# Shaping a small helical binder against YdaF

An arginine on a loop of YdaF, a bacterial ribosomal N-acetyltransferase, offers a partner two things at once: a positive charge and an accessible backbone. Our 65-residue minibinder lies against that loop and the surface around it. Every structure and outcome here is computed, so experiments might tell a different story.

Here is the target: MPVPVLETPQLCLYPLVPEDAPAVQALFPQWGIVRFLSDVVPWPYPADGAQRFICDVVQPDVAAGRGWYWSIRHKRQPADLIGVISLHDREDENRGFWIAPPWQRQGLATQACACVTAFWFEVLQKPRLRVYKAIDNVASVKISEHSGMRQIGMTDKRYVSGVLPTQVWEITREEWMQLH

And here is our starting binder: MLTEEDKKKIDEFIKELEKEAEGFPRTLRLAKLGLADVDTLEAAEDVFEATKEFLKKKKKKKAKN

Modelled complex:
Amino acid sequence: MPVPVLETPQLCLYPLVPEDAPAVQALFPQWGIVRFLSDVVPWPYPADGAQRFICDVVQPDVAAGRGWYWSIRHKRQPADLIGVISLHDREDENRGFWIAPPWQRQGLATQACACVTAFWFEVLQKPRLRVYKAIDNVASVKISEHSGMRQIGMTDKRYVSGVLPTQVWEITREEWMQLH
Amino acid sequence: MLTEEDKKKIDEFIKELEKEAEGFPRTLRLAKLGLADVDTLEAAEDVFEATKEFLKKKKKKKAKN
Repeated sequence: MPVPVLETPQLCLYPLVPEDAPAVQALFPQWGIVRFLSDVVPWPYPADGAQRFICDVVQPDVAAGRGWYWSIRHKRQPADLIGVISLHDREDENRGFWIAPPWQRQGLATQACACVTAFWFEVLQKPRLRVYKAIDNVASVKISEHSGMRQIGMTDKRYVSGVLPTQVWEITREEWMQLH
Repeated sequence: MLTEEDKKKIDEFIKELEKEAEGFPRTLRLAKLGLADVDTLEAAEDVFEATKEFLKKKKKKKAKN
């Protein structure tokens, strides 16, 4: 199934494409964005990091049906990428996102997360969604709490900023369908 | 950054959306989640107005079916 365009009240989510690499390259290499992301993100970020990510990770994942990636765009400025949100068909860490700092704390991350999670459970019919949240990533933890997810455990995880104590949050398809 | 007057206005937005989103519980939930994650009244107004426009479109589609 191809990656569809999705819509919320304020956002359009367009499939992430190679033409987005310059916009991602301009925004993504900021410590405030990357410090709570997996240490697979190279730091310092290479000058071609966004191009390599889209060509070497995004495109193969999409082609294999293992991942779905969107550019986040505000309807008032739809030509401007303001972040990325993704889903991953694997055991854990099924959803990831970032939003450029000027667009944070405006209710946009919650809209994007709810939108792709509906796709995950209703279209892809996956049985559960798990996310990892560093304890210190307070904004991301609040999104999990507000979305009705349950904390099911703790672990240590390697982030760009180092090994941090990390909460594991989960919601099942049944739980999602009752909360909708 | 949200004053007590701002929070009162956000509560009024929620009450109005509860009426307008009758039959559209997912859209209402999205709006409430967004309104809990704003730092300014301007951002809250943006969520509110966009939700009303989105509901207007969804109501048109439902009426045509």

The binder's second helix runs along the target's Gln111, His146 and Ser147. Its following loop meets target residues Arg105 to Gly107, and its third helix covers the target's Pro9. Each round modifies the best design so far, which we call the baseline.

## Round 1: Positions 33 and 54

We begin with phenylalanine in place of Leu33, which rests on the target's His146, and isoleucine in place of Phe54, which covers its Glu7, Thr8 and Pro9.

The pair is inferior by the score. Phe33 reaches the target's Thr110, Ala114, Ser147 and His180, but Ile54 leaves Thr8, and binder Arg29 loses its hydrogen bond to Ser147's backbone. Either substitution could be responsible.

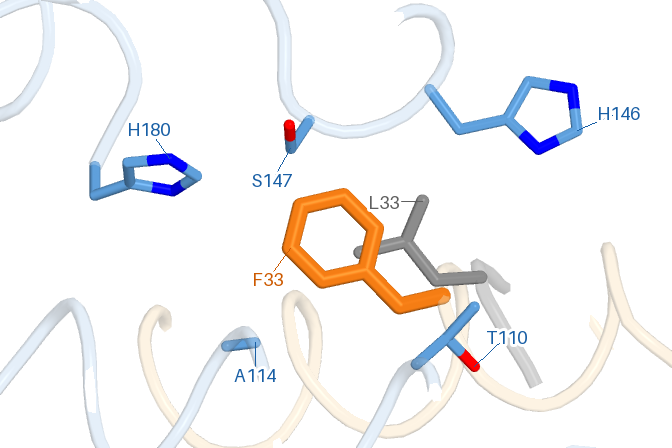
Phenylalanine in place of Leu33 near Thr110, His146 and Ser147, with the old side chain gray, the new one orange and the target blue. Only one of the repeated predictions is pictured each time, with dashes for its possible hydrogen bonds; some don't hold up in repeat predictions, and the text doesn't count them.

## Round 2: Position 57

Next comes glutamate in place of Lys57, a third-helix residue that grazes the target's Glu7.

By the score, the two designs are about level. Glu57 makes no lasting contact, suggesting that this position is peripheral. We keep lysine.

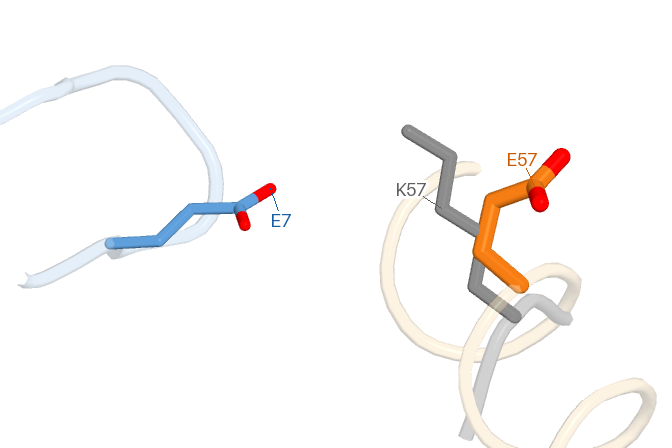
Glutamate in place of Lys57, with the target's Glu7.

## Round 3: Positions 43 and 54

Still in the third helix, we try serine in place of Ala43, which touches the target's Gln106, and tyrosine in place of Phe54, over Glu7 to Pro9.

This design is superior by the score and becomes the baseline. Ser43 stays on Gln106, Tyr54 covers Thr8 and Pro9, and binder Leu30 now reaches Pro9, although binder Asp46 loses its salt bridge to Arg76. Fuller packing around the proline may help, but we cannot divide the credit.

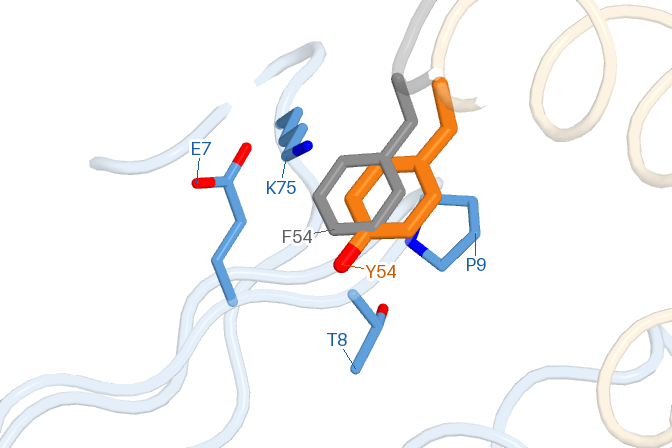
Tyrosine in place of Phe54, beside the target's Glu7, Thr8, Pro9 and Lys75.

## Round 4: Position 9

We move to the binder's first helix for glutamate in place of Lys9, which has no steady contact with the target.

The result is far inferior by the score, and the complex cannot be modelled with confidence. Interface contacts don't explain this; perhaps the charge reversal unsettles the binder's own fold.

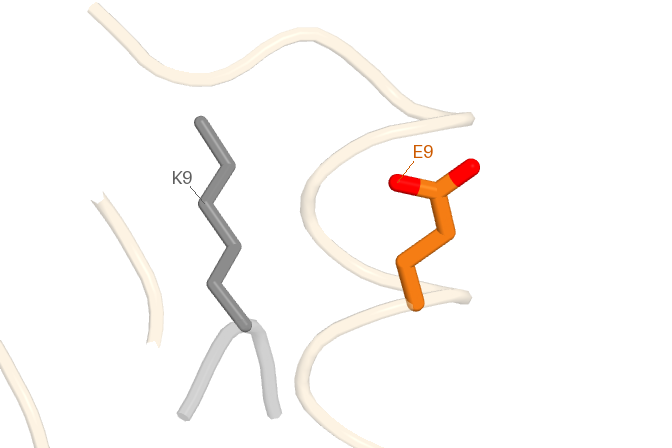
Glutamate in place of Lys9, laid onto the earlier pose, with no target residue near enough to draw.

## Round 5: Positions 37 and 54

Now we try asparagine in place of Asp37 and histidine in place of Tyr54. The aspartate, in the binder's loop, forms a salt bridge with the target's Arg105 and backbone hydrogen bonds with Gln106 and Gly107. The tyrosine lies on Thr8 and Pro9.

The score finds this pair far inferior, and no reliable pose emerges. Losing the charge that faces Arg105 is a plausible cause, though histidine may contribute.

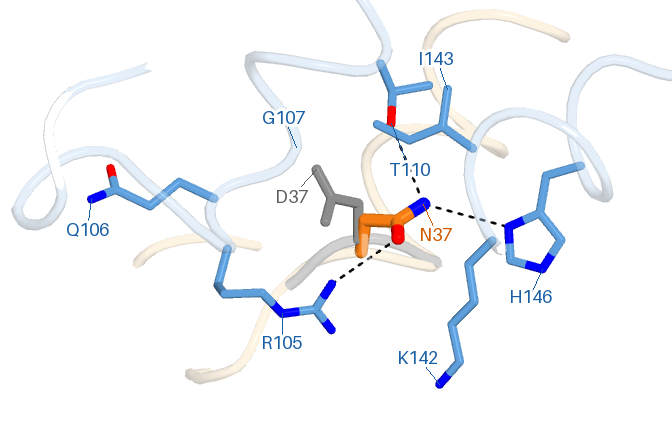
Asparagine in place of Asp37, near the target's Arg105, Gln106, Gly107 and Thr110.

## Round 6: Position 33

Here we put arginine in place of Leu33, which in this baseline only brushes the target's Thr110 and Ser147.

Arginine proves inferior by the score, despite packing against both and hydrogen bonding to the target's His180. Added contacts may not repay the cost of confining a long, charged side chain.

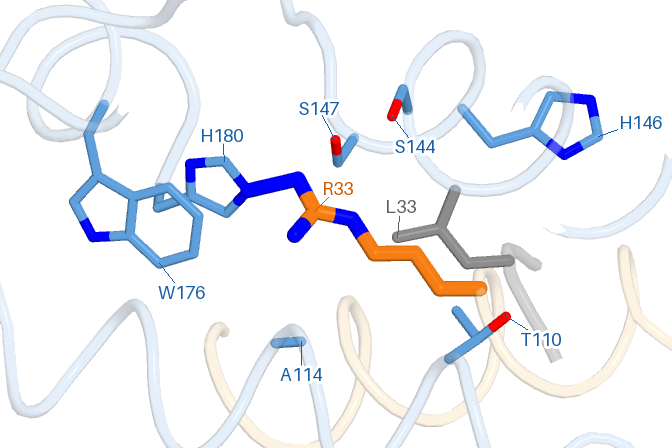
Arginine in place of Leu33, among the target's Thr110, Ser147 and His180.

## Round 7: Positions 26 and 50

We combine leucine in place of Arg26, the second-helix partner of the target's Glu122, with glutamate in place of Ala50, which sits on its Pro9 and Gln10.

Together they are far inferior by the score. Leu26 trades the salt bridge for contact with Ala118. Glu50 bonds to Gln10 and Arg76 but leaves Pro9. A large charged group may fit poorly where alanine nestled, although neither substitution is tested alone.

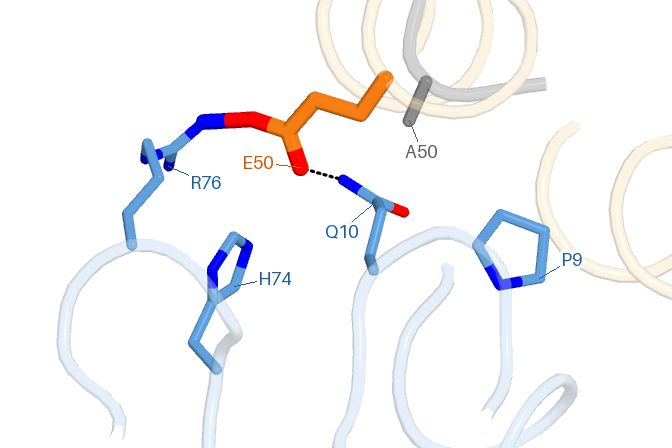
Glutamate in place of Ala50, with the target's Pro9, Gln10, His74 and Arg76.

## Round 8: Position 51

Our next substitution is isoleucine in place of Thr51, in the third helix, just within reach of the target's Pro9.

It is superior by the score, and we carry it forward. Ile51 packs against the proline, binder Leu33 settles on Thr110, and binder Asp46 regains Arg76. Replacing a hydroxyl with hydrocarbon probably suits proline's nonpolar ring.

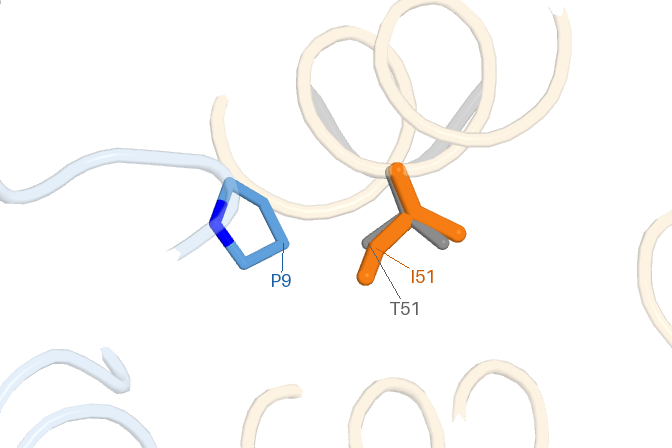
Isoleucine in place of Thr51, beside the target's Pro9.

## Round 9: Position 43

We try aspartate in place of Ser43, which rests against the target's Gln106.

This variant comes out inferior by the score. The Gln106 contact survives, but binder Asp39 loses its backbone hydrogen bond with Arg105. Another negative charge near the binder's acidic loop may push it out of position.

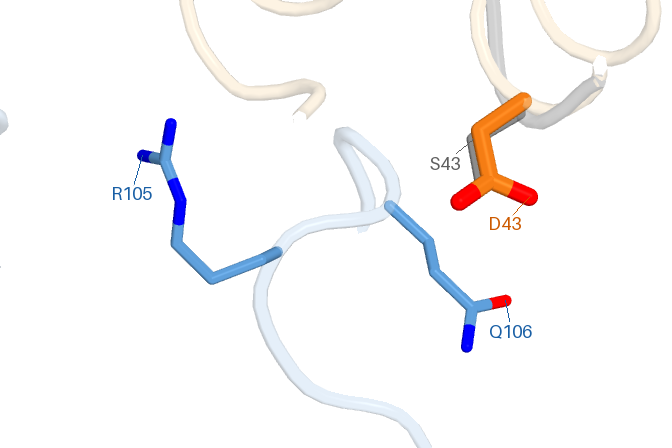
Aspartate in place of Ser43, near the target's Arg105 and Gln106.

## Round 10: Position 34

In the second helix, we put alanine in place of Gly34, which skims the target's Gly107 and Thr110.

By the score, alanine is superior, so it joins the baseline. Ala34 packs on Gly107, while binder Leu33 slips off Thr110. The methyl group probably fills a small gap, and alanine also tends to steady a helix better than glycine.

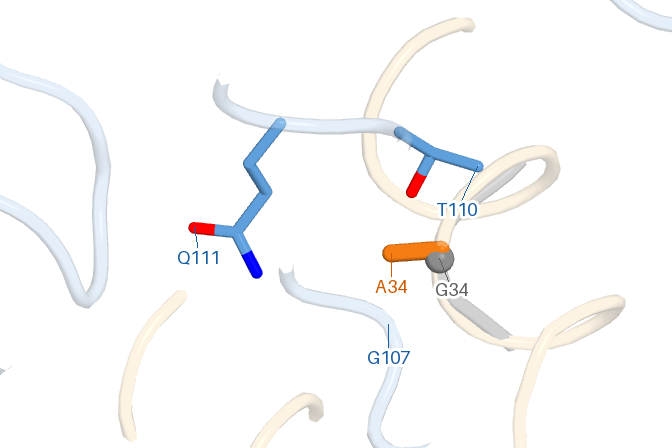
Alanine in place of Gly34, facing the target's Gly107, Thr110 and Gln111.

## Round 11: Positions 34 and 37

Now come glutamine in place of Ala34, which touches the target's Gly107, and tyrosine in place of Asp37, which engages Arg105 through Gly107 and Thr110.

The combination is far inferior by the score, with no trustworthy pose. Crowding or the lost charge could explain it. Both variants that replace Asp37 fare this way, but each carries a second substitution.

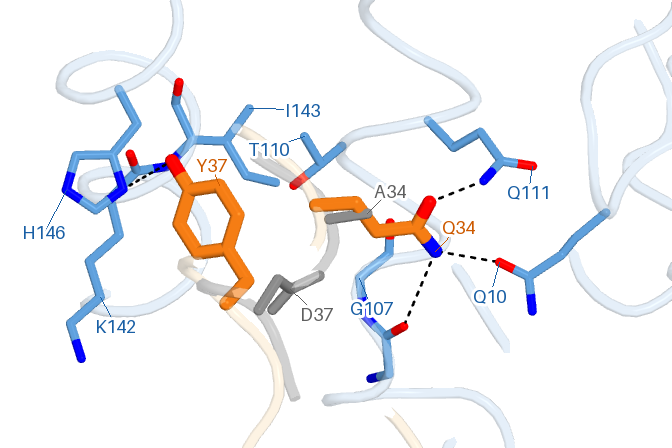
Tyrosine in place of Asp37 and glutamine in place of Ala34, near the target's Gln106, Gly107, Thr110 and Gln111.

## Round 12: Position 46

We try glutamate in place of Asp46, the third-helix residue paired with the target's Arg76.

The score is essentially unchanged, and aspartate stays. Glu46 makes the same salt bridge, so the extra length seems to be accommodated.

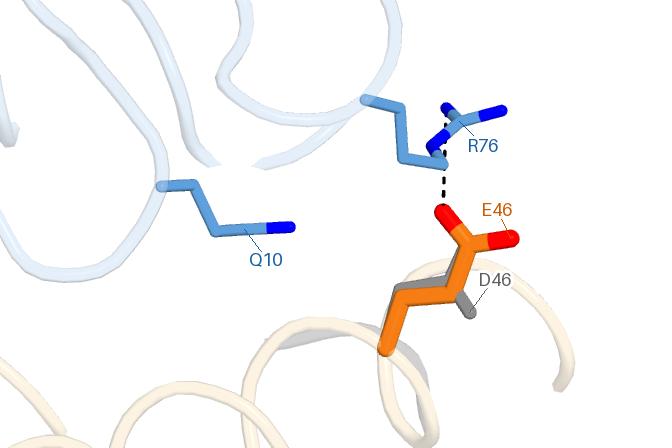
Glutamate in place of Asp46, with the target's Gln10 and Arg76.

## Round 13: Position 39

Back in the binder's loop, we put serine in place of Asp39, which holds the target's Arg105 by a salt bridge and a backbone hydrogen bond.

The variant is comparable by the score, and we retain aspartate. Ser39 loses the salt bridge but keeps the backbone pairing and adds a hydrogen bond to Arg105's backbone. That pairing may matter more here than charge.

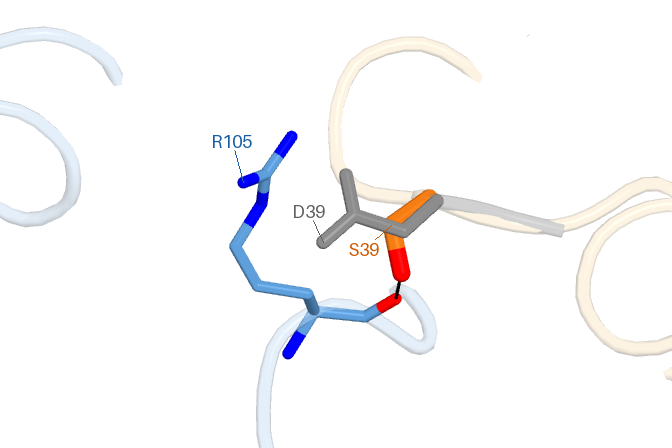
Serine in place of Asp39, against the target's Arg105.

## Round 14: Position 29

Next is lysine in place of Arg29, a second-helix residue that bonds to the target's Ser147 backbone and leans on Leu179 and His180.

Neither design is superior by the score, so the baseline stands. Lys29 keeps only the His180 contact, suggesting that the others add little.

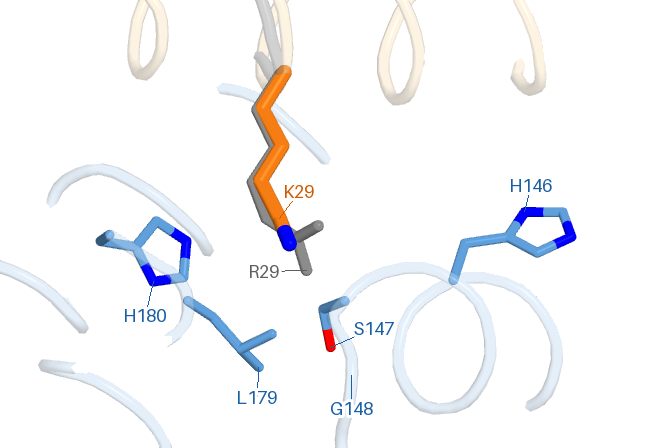
Lysine in place of Arg29, near the target's Ser147, Leu179 and His180.

## Round 15: Position 54

We try valine in place of Tyr54, which spans the target's Thr8 and Pro9.

The score rates them about equal, and we keep tyrosine. Val54 touches only Pro9, while binder Arg29 gains a hydrogen bond to His180. An aromatic ring appears optional, at least with Ile51 nearby.

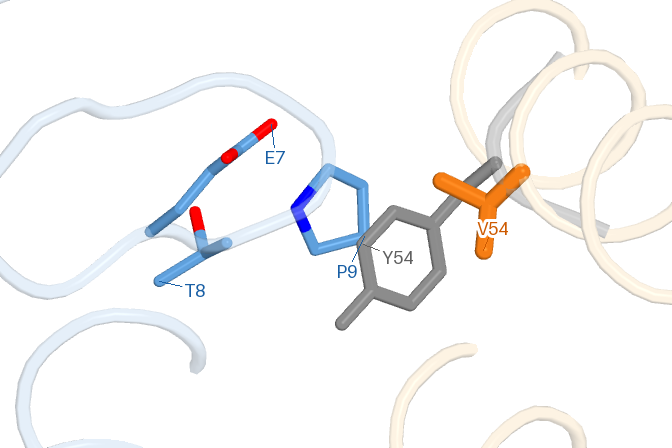
Valine in place of Tyr54, beside the target's Glu7, Thr8 and Pro9.

## Round 16: Positions 26 and 34

We pair glutamine in place of Arg26, which bridges to the target's Glu122, with valine in place of Ala34, on its Gly107.

By the score, this pair is inferior. Gln26 turns to His180, and Val34 extends to Thr110 and Gln111. Binder Asp37 swaps packing on Thr110 for a hydrogen bond and loses its backbone bond with Gln106. Valine may be displacing the loop, though its effect isn't isolated.

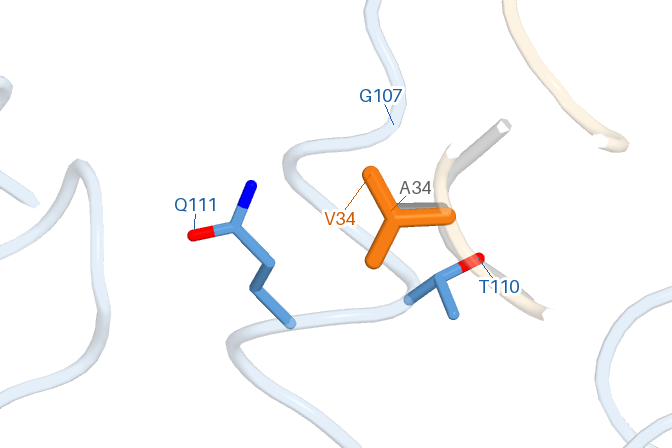
Valine in place of Ala34, facing the target's Gly107, Thr110 and Gln111.

## Round 17: Position 26

Now we put glutamate in place of Arg26, the salt-bridge partner of the target's Glu122.

The score barely moves, and arginine remains. Glu26 rests on His180, with its charge close to the like charge of Glu122. The bridge seems dispensable, which points suspicion toward the accompanying substitutions in rounds 7 and 16.

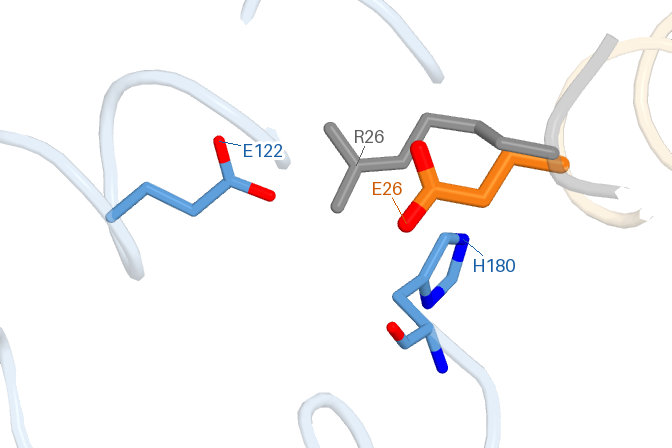
Glutamate in place of Arg26, with the target's Glu122 and His180.

## Round 18: Position 46

We try histidine in place of Asp46, which pairs with the target's Arg76.

The outcome is about even by the score, so aspartate is kept. His46 only grazes Gln10 and Arg76, implying that this salt bridge also contributes little.

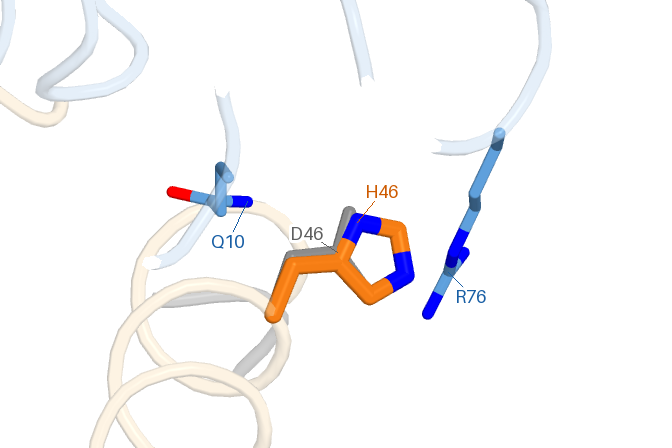
Histidine in place of Asp46, near the target's Gln10 and Arg76.

## What YdaF asks of a binder

The best design is the baseline from round 10: MLTEEDKKKIDEFIKELEKEAEGFPRTLRLAKLALADVDTLESAEDVFEAIKEYLKKKKKKKAKN

It carries Ala34, Ser43, Ile51 and Tyr54. It is far superior to the start by the score, and its interface is predicted with confidence.

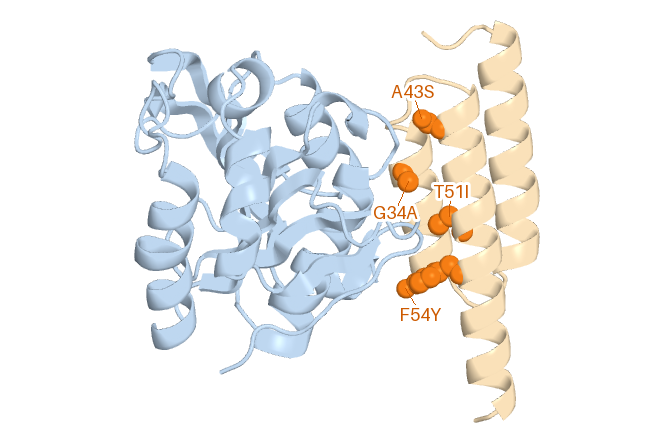
The final complex, with the target pale blue, the binder pale orange and the side chains that differ from the start as orange spheres.

The predictions favor a binder loop that pairs with the target's backbone from Arg105 to Gly107, probably with aspartate at binder position 37. They favor small neighbors for that loop: alanine at 34 against Gly107, and uncharged serine at 43 against Gln106. They also favor hydrophobic cover for the target's Pro9, supplied by the binder's Leu30, Ala50 and Ile51, with tyrosine or valine at 54.

Binder positions 26, 29, 39, 46 and 57 tolerate change, even where a salt bridge disappears. The predictions argue against arginine at 33, aspartate at 43 and glutamate at 9, and, less certainly, against phenylalanine at 33, larger residues at 34 and glutamate at 50. Overall, they favor a close fit at the loop and the proline over simply adding contacts.